# Substitutions in a nanobody against a DUF6869 protein

The target was a DUF6869 domain-containing protein from Gammaproteobacteria.

Target sequence: MENNSYKIKTDELSKEWIEAYTNEESNDVDLHWAIEYVIELAYKSNYDELWKFIKHTYQQDILQKIISILAAGPMEDLLLKAGEQYIDDIKELARKYPKFNYLLGGVWQNYISADVWMRVLKARNEAW

Starting nanobody, numbered sequentially along the chain: EVQLVESGGGLVQAGGSLRLSCVASGITVSDRVMAWYRQPPGNERDWVATIDERGTSYADSVKGRFTVSRDNAKNTLYLQMNSLEPEDTATYYCWDGEKNIWGQGTLVTVSS

Folding the sequences together gives this model.
């Protein structure tokens, strides 16, 4: 039997996720619920919710280290697991919004397909 | 309240130089992601250069001619533009990536 679908509001998830990484100097950064929740979105193929989370979170007033984590974690996960589905939207955001373009600079290829990766490279201004 | 104010634009002959300034208030320019963009007449904004904690990066069209830097004491971001060409004609904008704010822009016109 499938469990109940319980959805966290994207703005609440984003706020808690950002706070978890902003306070990483605290004694217990492991297993913060928001971090685990976002990891599980990719693991459980909830890509639409993951994409909404990414789109909300990159717009927030966040430090470069948090932008780095967003790029290397959730953004790479989306591109790896569902890149073909989202790459056209990703390219459009990167063209329109400098902050999203900067976010893509922190993405590494890893196992992202060659076609998706080449489109990422063409869309972003820089790698960092 | 956060403000970015660009200055230093003007009319210059091809081959000339200009230095643009972006004075910040409400934020400190040090240790932040900041960038220069430009909007040629009738076109979209194009990325020019970024400065962040790893260093600087430049669009291919300006590499070797433009240099971005910052002066923390004056809370100012600079764009030194050398060997200017007519295709460099644009309104130049300063951008802060953390707050996602823009200045009002400063017009650079390069005549042949």
């Amino acid at each position: 039997m499938e469990n109940n679908s319980y959805k966290i509001k994207t703005d609440e998830l984003s706020k808690e996720w950002i706070e978890a990484y902003t306070n990483e100097e605290s004694n217990d950064v492991d297993l913060h619920w928001a971090i685990e929740y976002v990891i599980e979105l990719a693991y459980k193929s909830n890509y639409d919710e993951l994409w909404k989370f990414i789109k909300h979170t990159y717009q927030q007033d966040i430090l470069q280290k948090i932008i780095s984590i967003l790029a290397a974690g959730p953004m790479e996960d989306l591109l790896l697991k569902a890149g073909e589905q989202y790459i056209d939207d990703i390219k459009e955001l990167a063209r329109k919004y400098p902050k999203f373009n900067y976010l893509l600079g922190g993405v590494w290829q890893n196992y992202i397909s060659a076609d998706v990766w080449m489109r990422v490279l063409k869309a972003r201004n820089e790698a960092w | 309240e956060v403000q970015l104010v660009e200055s230093g634009g003007g009319l210059v002959q091809a081959g000339g130089s200009l230095r643009l300034s972006c004075v910040a208030s409400g934020i400190t320019v040090s240790d932040r992601v900041m960038a220069w963009y430009r909007q040629p007449p009738g076109n979209e904004r194009d990325w020019v250069a970024t400065i962040d904690e790893r260093g600087t990066s430049y669009a291919d069209s300006v590499k070797g001619r433009f240099t971005v830097s910052r002066d923390n004491a004056k809370n100012t971001l600079y764009l030194q533009m050398n060997s200017l060409e007519p295709e460099d004609t644009a309104t130049y904008y300063c951008w802060d990536g953390e707050k996602n704010i823009w200045g009002q822009g400063t017009l650079v016109t390069v005549s042949s």

All structures and outcomes here were predicted by computation, and none was measured.

## Step 1: V33S

Val33, in the binder's CDR1, rested against target Gln64 and Tyr102. Replacing it with serine was predicted to be very harmful, and the variant could not be placed reliably on the target. A small hydroxyl side chain probably lacked the nonpolar surface needed to cover the tyrosine ring.

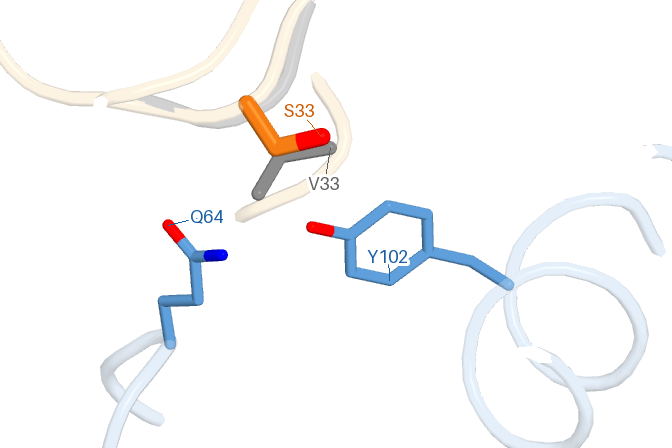
V33S laid onto the parent's pose, with the old side chain in gray, the new one in orange, and target Gln64 and Tyr102 in blue. Here and below, any dashes link polar atoms that lie close in one sampled model; the text counts only contacts that most of the models share.

## Step 2: E98Y

Binder Glu98, in CDR3, hydrogen-bonded through its backbone to target Lys99. With tyrosine there, computed binding went down sharply, and no convincing complex emerged. Tyrosine can make the same backbone bond, so that contact did not explain the loss.

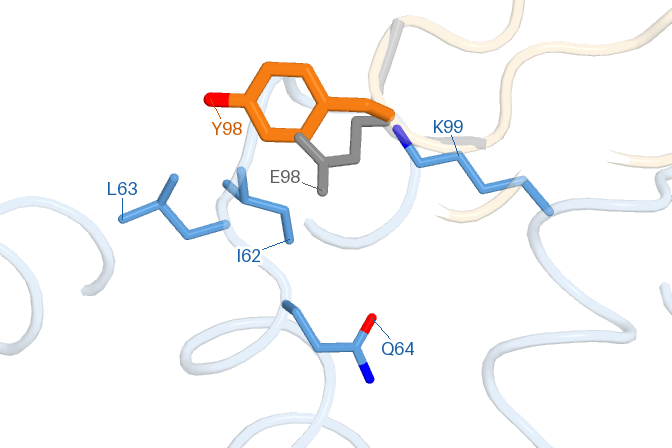
E98Y beside target Ile62, Leu63, Gln64 and Lys99.

## Step 3: D52Y

Asp52, in the binder's CDR2, hydrogen-bonded to target Tyr102 and lay near target Glu126, another negative charge. The tyrosine variant came out far behind in the prediction, with its binding mode unresolved. A bulky ring was probably unable to reproduce the bond made by the short polar side chain.

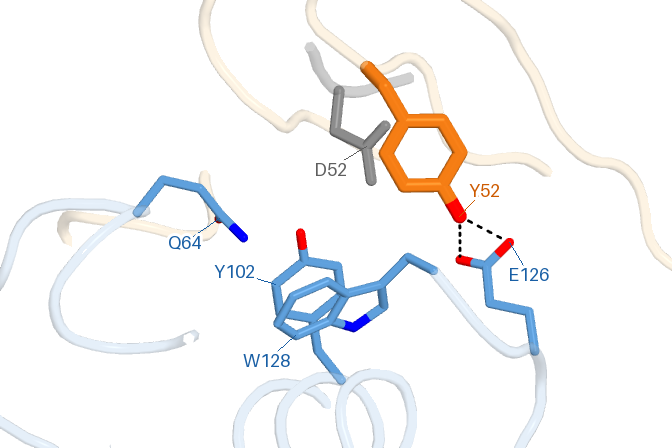
D52Y among target Gln64, Tyr102, Glu126 and Trp128.

## Step 4: T50R

Binder Thr50, in CDR2, lay against target Glu126 and hydrogen-bonded to it. Predicted affinity was much lower with arginine, and the nanobody found no dependable position on the target. Although arginine complements glutamate in charge, it was probably too long for a spot where threonine already reached its partner.

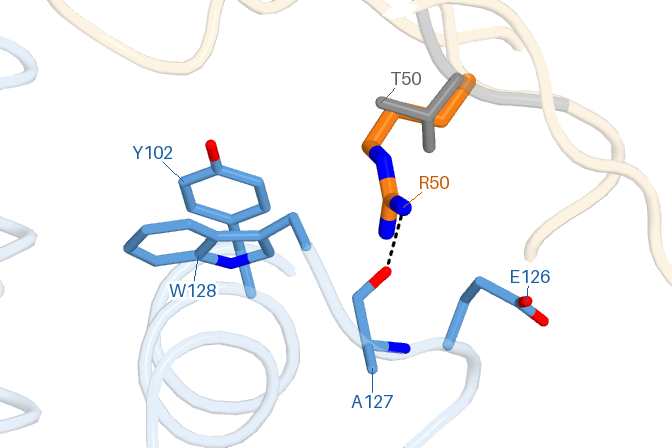
T50R with target Tyr102, Glu126, Ala127 and Trp128.

## Step 5: N100D

Asn100, in the binder's CDR3, leaned on target Lys99. The predicted effect of aspartate was positive, and this variant replaced the starting design as the parent. Asp100 kept the contact, while binder Glu98 gained one with target Leu63. A negative charge of nearly unchanged shape plausibly suited the neighboring lysine, although no salt bridge appeared.

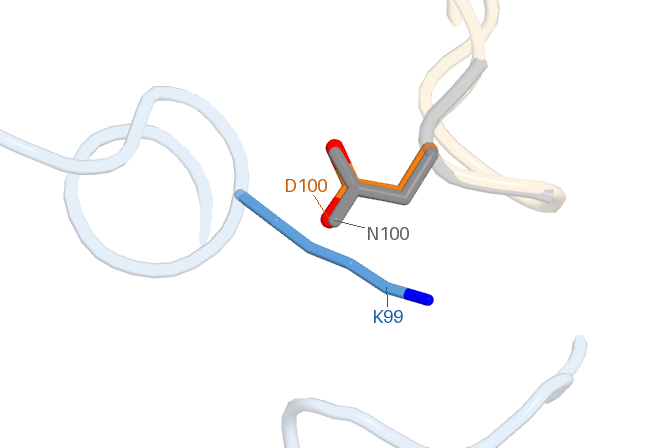
N100D next to target Lys99.

## Step 6: S57H

Binder Ser57, in CDR2, formed a hydrogen bond with target Glu126. Histidine was predicted to be harmful and was not kept. It touched target Glu126 and Trp128 without making that bond, and binder Thr50 also lost its hold on Glu126. New contacts from binder Asp52 to target Tyr102 and from binder Arg54 to the backbone of target Trp128 apparently did not compensate. The rigid ring may have disturbed the polar arrangement around the glutamate.

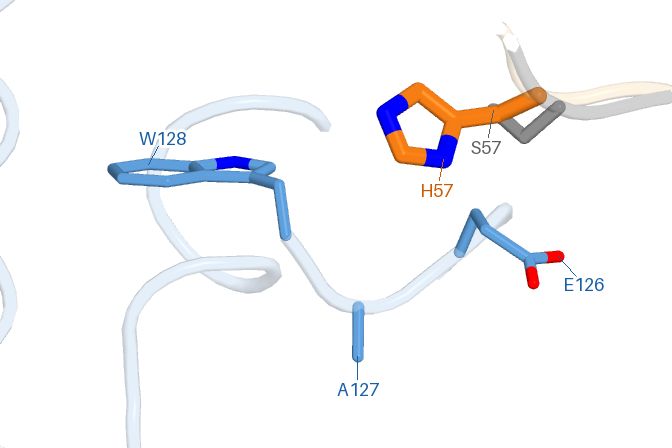
S57H near target Glu126, Ala127 and Trp128.

## Step 7: D52M

Binder Asp52, still bonded to target Tyr102 and close to target Glu126, was changed to methionine. Computed binding fell steeply, leaving no trustworthy model of the complex. Methionine removed the like charge but offered no comparable hydrogen-bonding group, which probably mattered more.

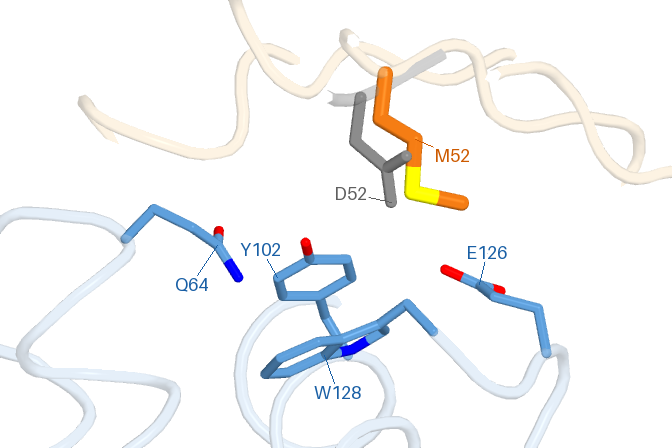
D52M with target Gln64, Tyr102, Glu126 and Trp128.

## Step 8: V33P and G97F

Binder Val33 sat against target Gln64 and Tyr102, while Gly97 in CDR3 only grazed target Lys99. The double substitution came out far ahead in the prediction and became the parent, with N100D retained.

Pro33 preserved both of valine's contacts. Phe97 settled against target Ile62, Ile67, Lys99 and Tyr102, and its backbone hydrogen-bonded to that lysine. The ring likely filled a largely hydrophobic patch that glycine had left uncovered, but neither substitution was tested alone, so the gain belonged to the pair.

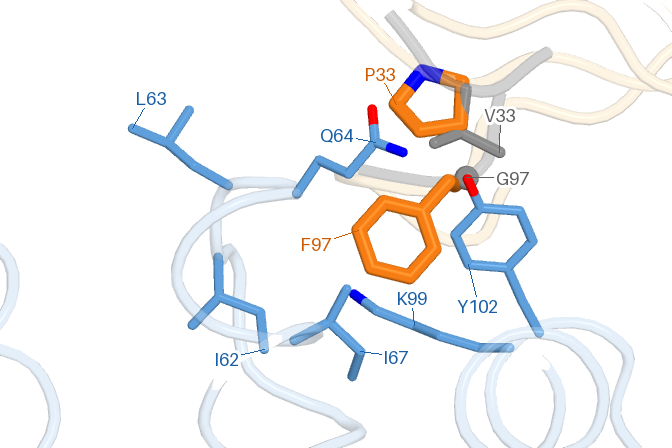
V33P and G97F with target Ile62, Gln64, Ile67, Lys99 and Tyr102.

## Step 9: F97Y

This substitution added a hydroxyl to binder Phe97, whose ring met target Ile62, Ile67, Lys99 and Tyr102. Predicted affinity was lower, so phenylalanine stayed. Tyr97 traded the packing against Ile62 for a hydrogen bond to its backbone, and binder Glu98 lost touch with target Leu63. The new bond may not have repaid the cost of placing a polar group among nonpolar side chains.

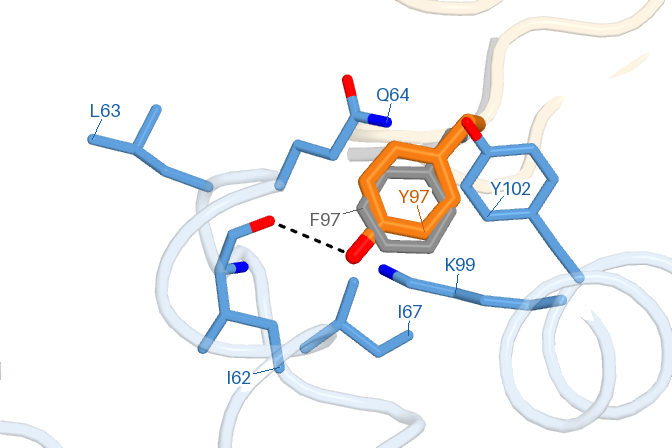
F97Y amid target Ile62, Leu63, Ile67, Lys99 and Tyr102.

## Step 10: D52N

Asparagine replaced binder Asp52, the hydrogen-bond partner of target Tyr102 and neighbor of target Glu126. Computed binding went up, and the substitution was carried forward. Asn52 kept the bond to Tyr102 without setting a negative charge beside Glu126. Unlike tyrosine and methionine, it probably relieved the repulsion while preserving the size and polarity that the site needed.

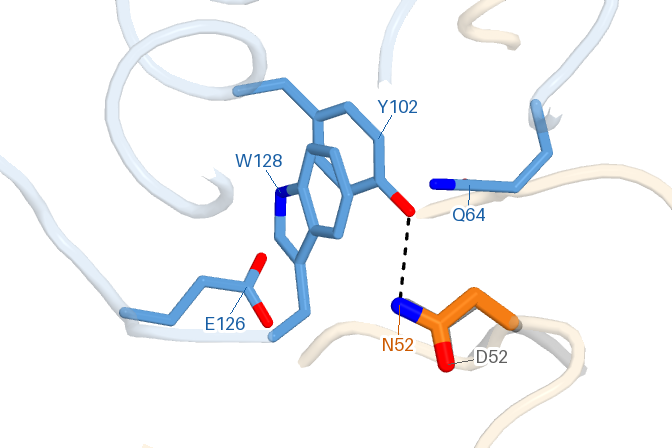
D52N beside target Gln64, Tyr102, Glu126 and Trp128.

## Step 11: E53Y and D100E

In the parent, Glu53 of CDR2 touched target Gln64, and Asp100 of CDR3 touched target Lys99. Together, the substitutions had a strongly negative predicted effect.

Both new residues kept those partners, and binder Phe97 additionally reached target Pro98. However, the hydrogen bonds from binder Tyr37 to target Asn125 and from binder Asn52 to target Tyr102 disappeared, as did the contact of binder Trp95 with target Lys99. The larger side chains may have shifted the interface, though their separate effects were unknown.

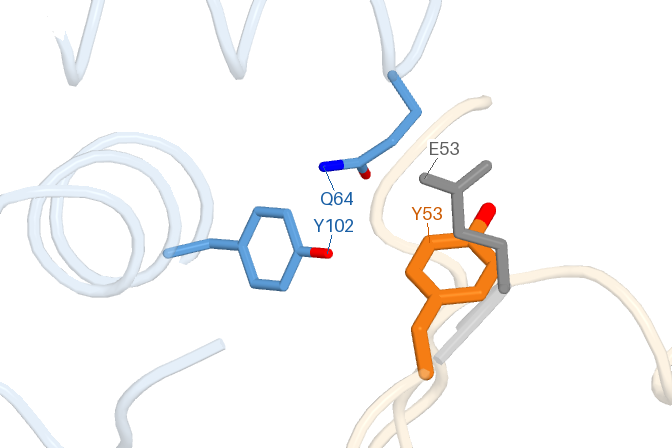
E53Y with target Gln64 and Tyr102.

## Step 12: R54N

Binder Arg54, in CDR2, only brushed target Trp128 in this parent. Asparagine was predicted to be harmless but brought no gain, so it was not adopted. Asn54 made no lasting contact with the target, and binder Glu98 came near the similarly charged target Asp61. Position 54 seemed to contribute little in this background.

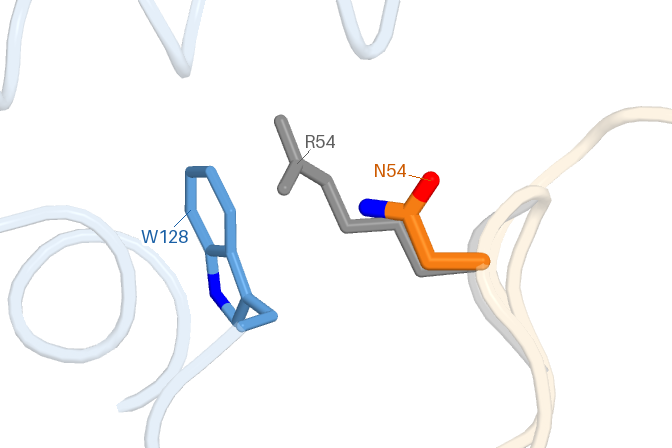
R54N near target Trp128.

## Step 13: W95Y

Trp95, in the binder's CDR3, lay across target Pro98 and Lys99. The tyrosine variant came out level in the prediction, and the parent was retained.

Tyr95 touched only Pro98. Binder Phe97 exchanged target Ile62 for Pro98, while binder Glu98 picked up Ile62 and a hydrogen bond to the backbone of target Gln64. Binder Tyr37 and Glu53 lost their respective contacts with target Asn125 and Gln64. These gains and losses probably offset each other.

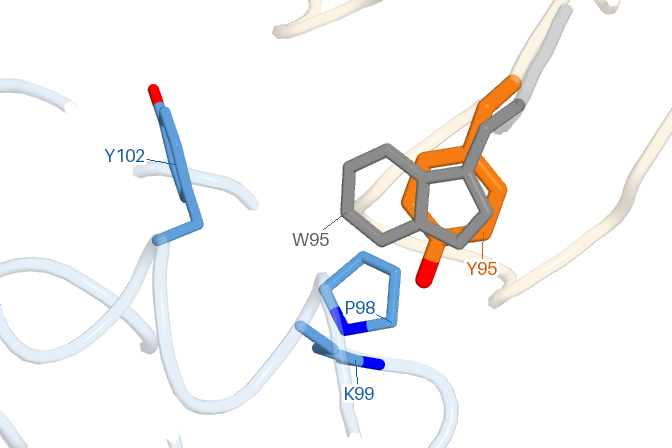
W95Y with target Pro98, Lys99 and Tyr102.

## Step 14: S57R

Binder Ser57, hydrogen-bonded to target Glu126, was changed to arginine. Predicted affinity was about the same, and serine stayed. Arg57 stretched along target Glu126 and Trp128 and bonded to the backbone of target Ala127. Unlike histidine, the flexible arginine left the contacts of binder Thr50 intact, which may explain why it was tolerated.

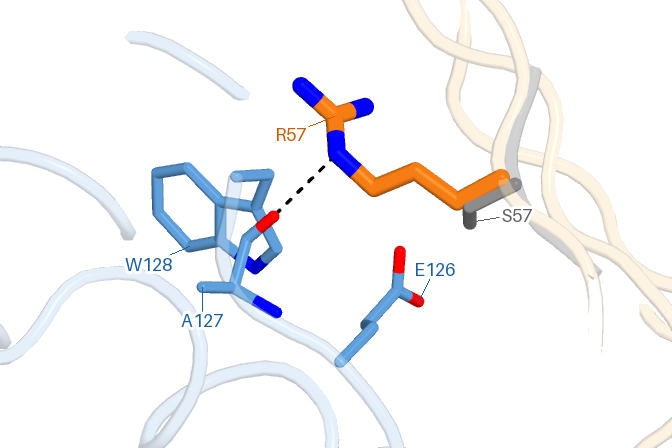
S57R alongside target Glu126, Ala127 and Trp128.

## Step 15: W95M

Methionine took the place of binder Trp95, which covered target Pro98 and Lys99. Computed binding was essentially unchanged, and the parent stood.

Met95 made only a faint contact with Pro98. As in step 13, binder Phe97 swapped target Ile62 for Pro98, and the links from binder Tyr37 to target Asn125 and from binder Glu53 to target Gln64 were lost. Binder Glu98 formed a backbone-to-backbone bond with Ile62, and binder Ser57 packed against target Glu126. The loop appeared able to adjust around a smaller residue, even without an aromatic ring.

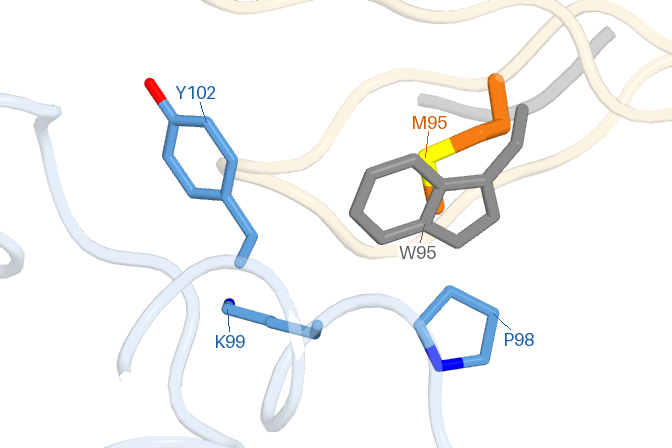
W95M beside target Pro98, Lys99 and Tyr102.

## Step 16: F97W

Binder Phe97 contacted target Ile62, Ile67, Lys99 and Tyr102, with a backbone hydrogen bond to the lysine. Tryptophan came out behind in the prediction. It reached target Leu63 and Gln64 but gave up Ile62 and the backbone bond. Binder Glu53 also lost Gln64, and binder Glu98 approached the negative charge of target Asp61. The double ring was probably too large to sit as phenylalanine had.

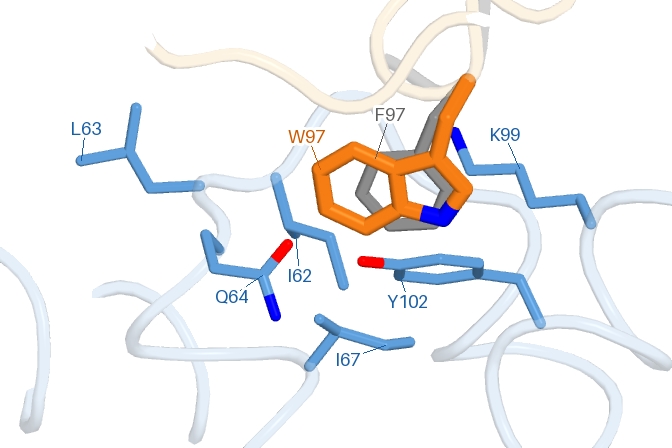
F97W among target Ile62, Leu63, Gln64, Ile67, Lys99 and Tyr102.

## Step 17: N52K and E53H

Binder Asn52 hydrogen-bonded to target Tyr102, and its neighbor Glu53 rested on target Gln64. Predicted affinity was far lower with the two substitutions.

Lys52 formed a salt bridge with target Glu126 and touched target Trp128, but the bond to Tyr102 was gone. His53 had no stable partner, and binder Phe97 lost target Ile62. The result fitted a preference for a short polar residue at position 52, although the histidine could also have contributed.

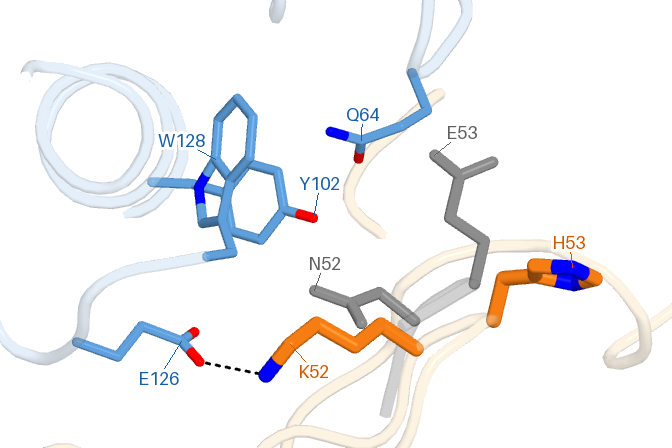
N52K and E53H with target Gln64, Tyr102, Glu126 and Trp128.

## Step 18: T50H and D100S

Binder Thr50 touched and hydrogen-bonded to target Glu126, while binder Asp100 lay against target Lys99. Changing both was predicted to be very harmful.

His50 met target Tyr102 instead, and Ser100 hydrogen-bonded to target Lys99. Glu126 lost its hydrogen bonds from binder positions 50 and 57, gaining a salt bridge with binder Lys63 but also a nearby like charge in binder Asp60. Binder Tyr37 lost its bond to target Asn125. Bulk at position 50 may have been disruptive, as suspected for arginine, but its effect could not be separated from the loss of charge at position 100.

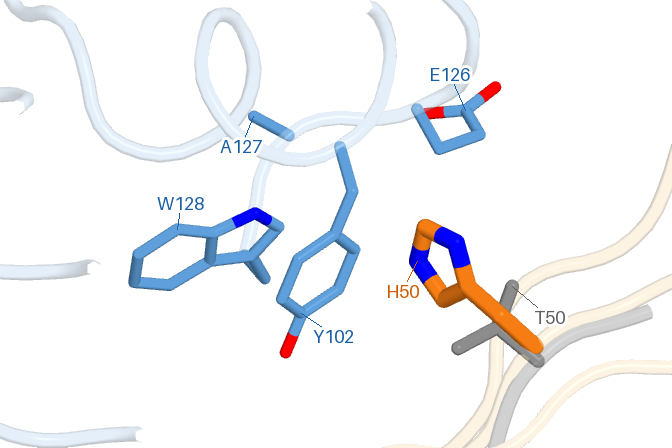
T50H near target Tyr102, Glu126, Ala127 and Trp128.

## Final design: V33P, D52N, G97F and N100D

The best design was the parent established in step 10, which came out far ahead of the starting nanobody in the prediction and had a confidently modelled interface.

Final sequence: EVQLVESGGGLVQAGGSLRLSCVASGITVSDRPMAWYRQPPGNERDWVATINERGTSYADSVKGRFTVSRDNAKNTLYLQMNSLEPEDTATYYCWDFEKDIWGQGTLVTVSS

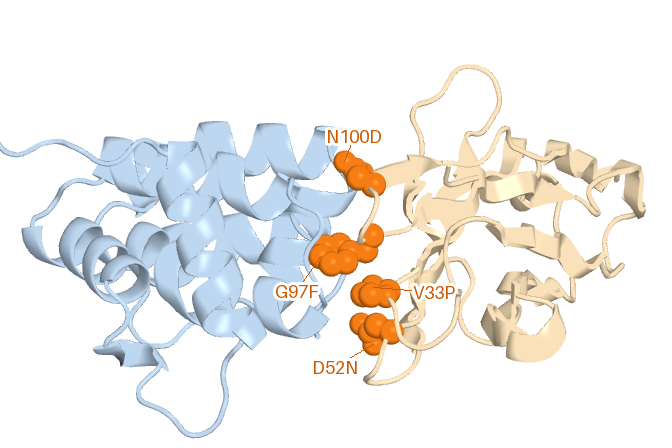
The whole final complex, with the target in pale blue, the binder in pale orange, and the side chains from V33P, D52N, G97F and N100D as orange spheres.

## What the predictions favored against this target

The predictions favored nonpolar cover around target Ile62, Ile67, Lys99 and Tyr102. Binder Phe97 supplied it, together with Pro33 against target Gln64 and Tyr102. Phenylalanine was preferred over tyrosine and tryptophan at position 97, and serine was strongly disfavored at 33.

Around target Tyr102 and Glu126, the predictions favored short, neutral hydrogen-bonding side chains: binder Asn52 for the tyrosine, and Thr50 and Ser57 for the glutamate. Beside target Lys99, aspartate was preferred over asparagine at binder position 100. There was more latitude elsewhere in the binder, where position 54 accepted asparagine and 95 accepted tyrosine or methionine. Position 57 tolerated arginine, though not histidine.

Other modelled contacts were never tested by substitution. Binder Tyr37 and Trp102 met target Pro98, binder Trp47 covered target Asn125 and Glu126, and salt bridges joined binder Glu44 to target Arg95 and binder Lys99 to target Asp61.

The predictions argued against long or bulky side chains at binder positions 50 and 52, even positive ones that might pair with target Glu126. A new hydrogen bond or salt bridge did not ensure higher predicted affinity when existing packing or polar contacts were lost along the way.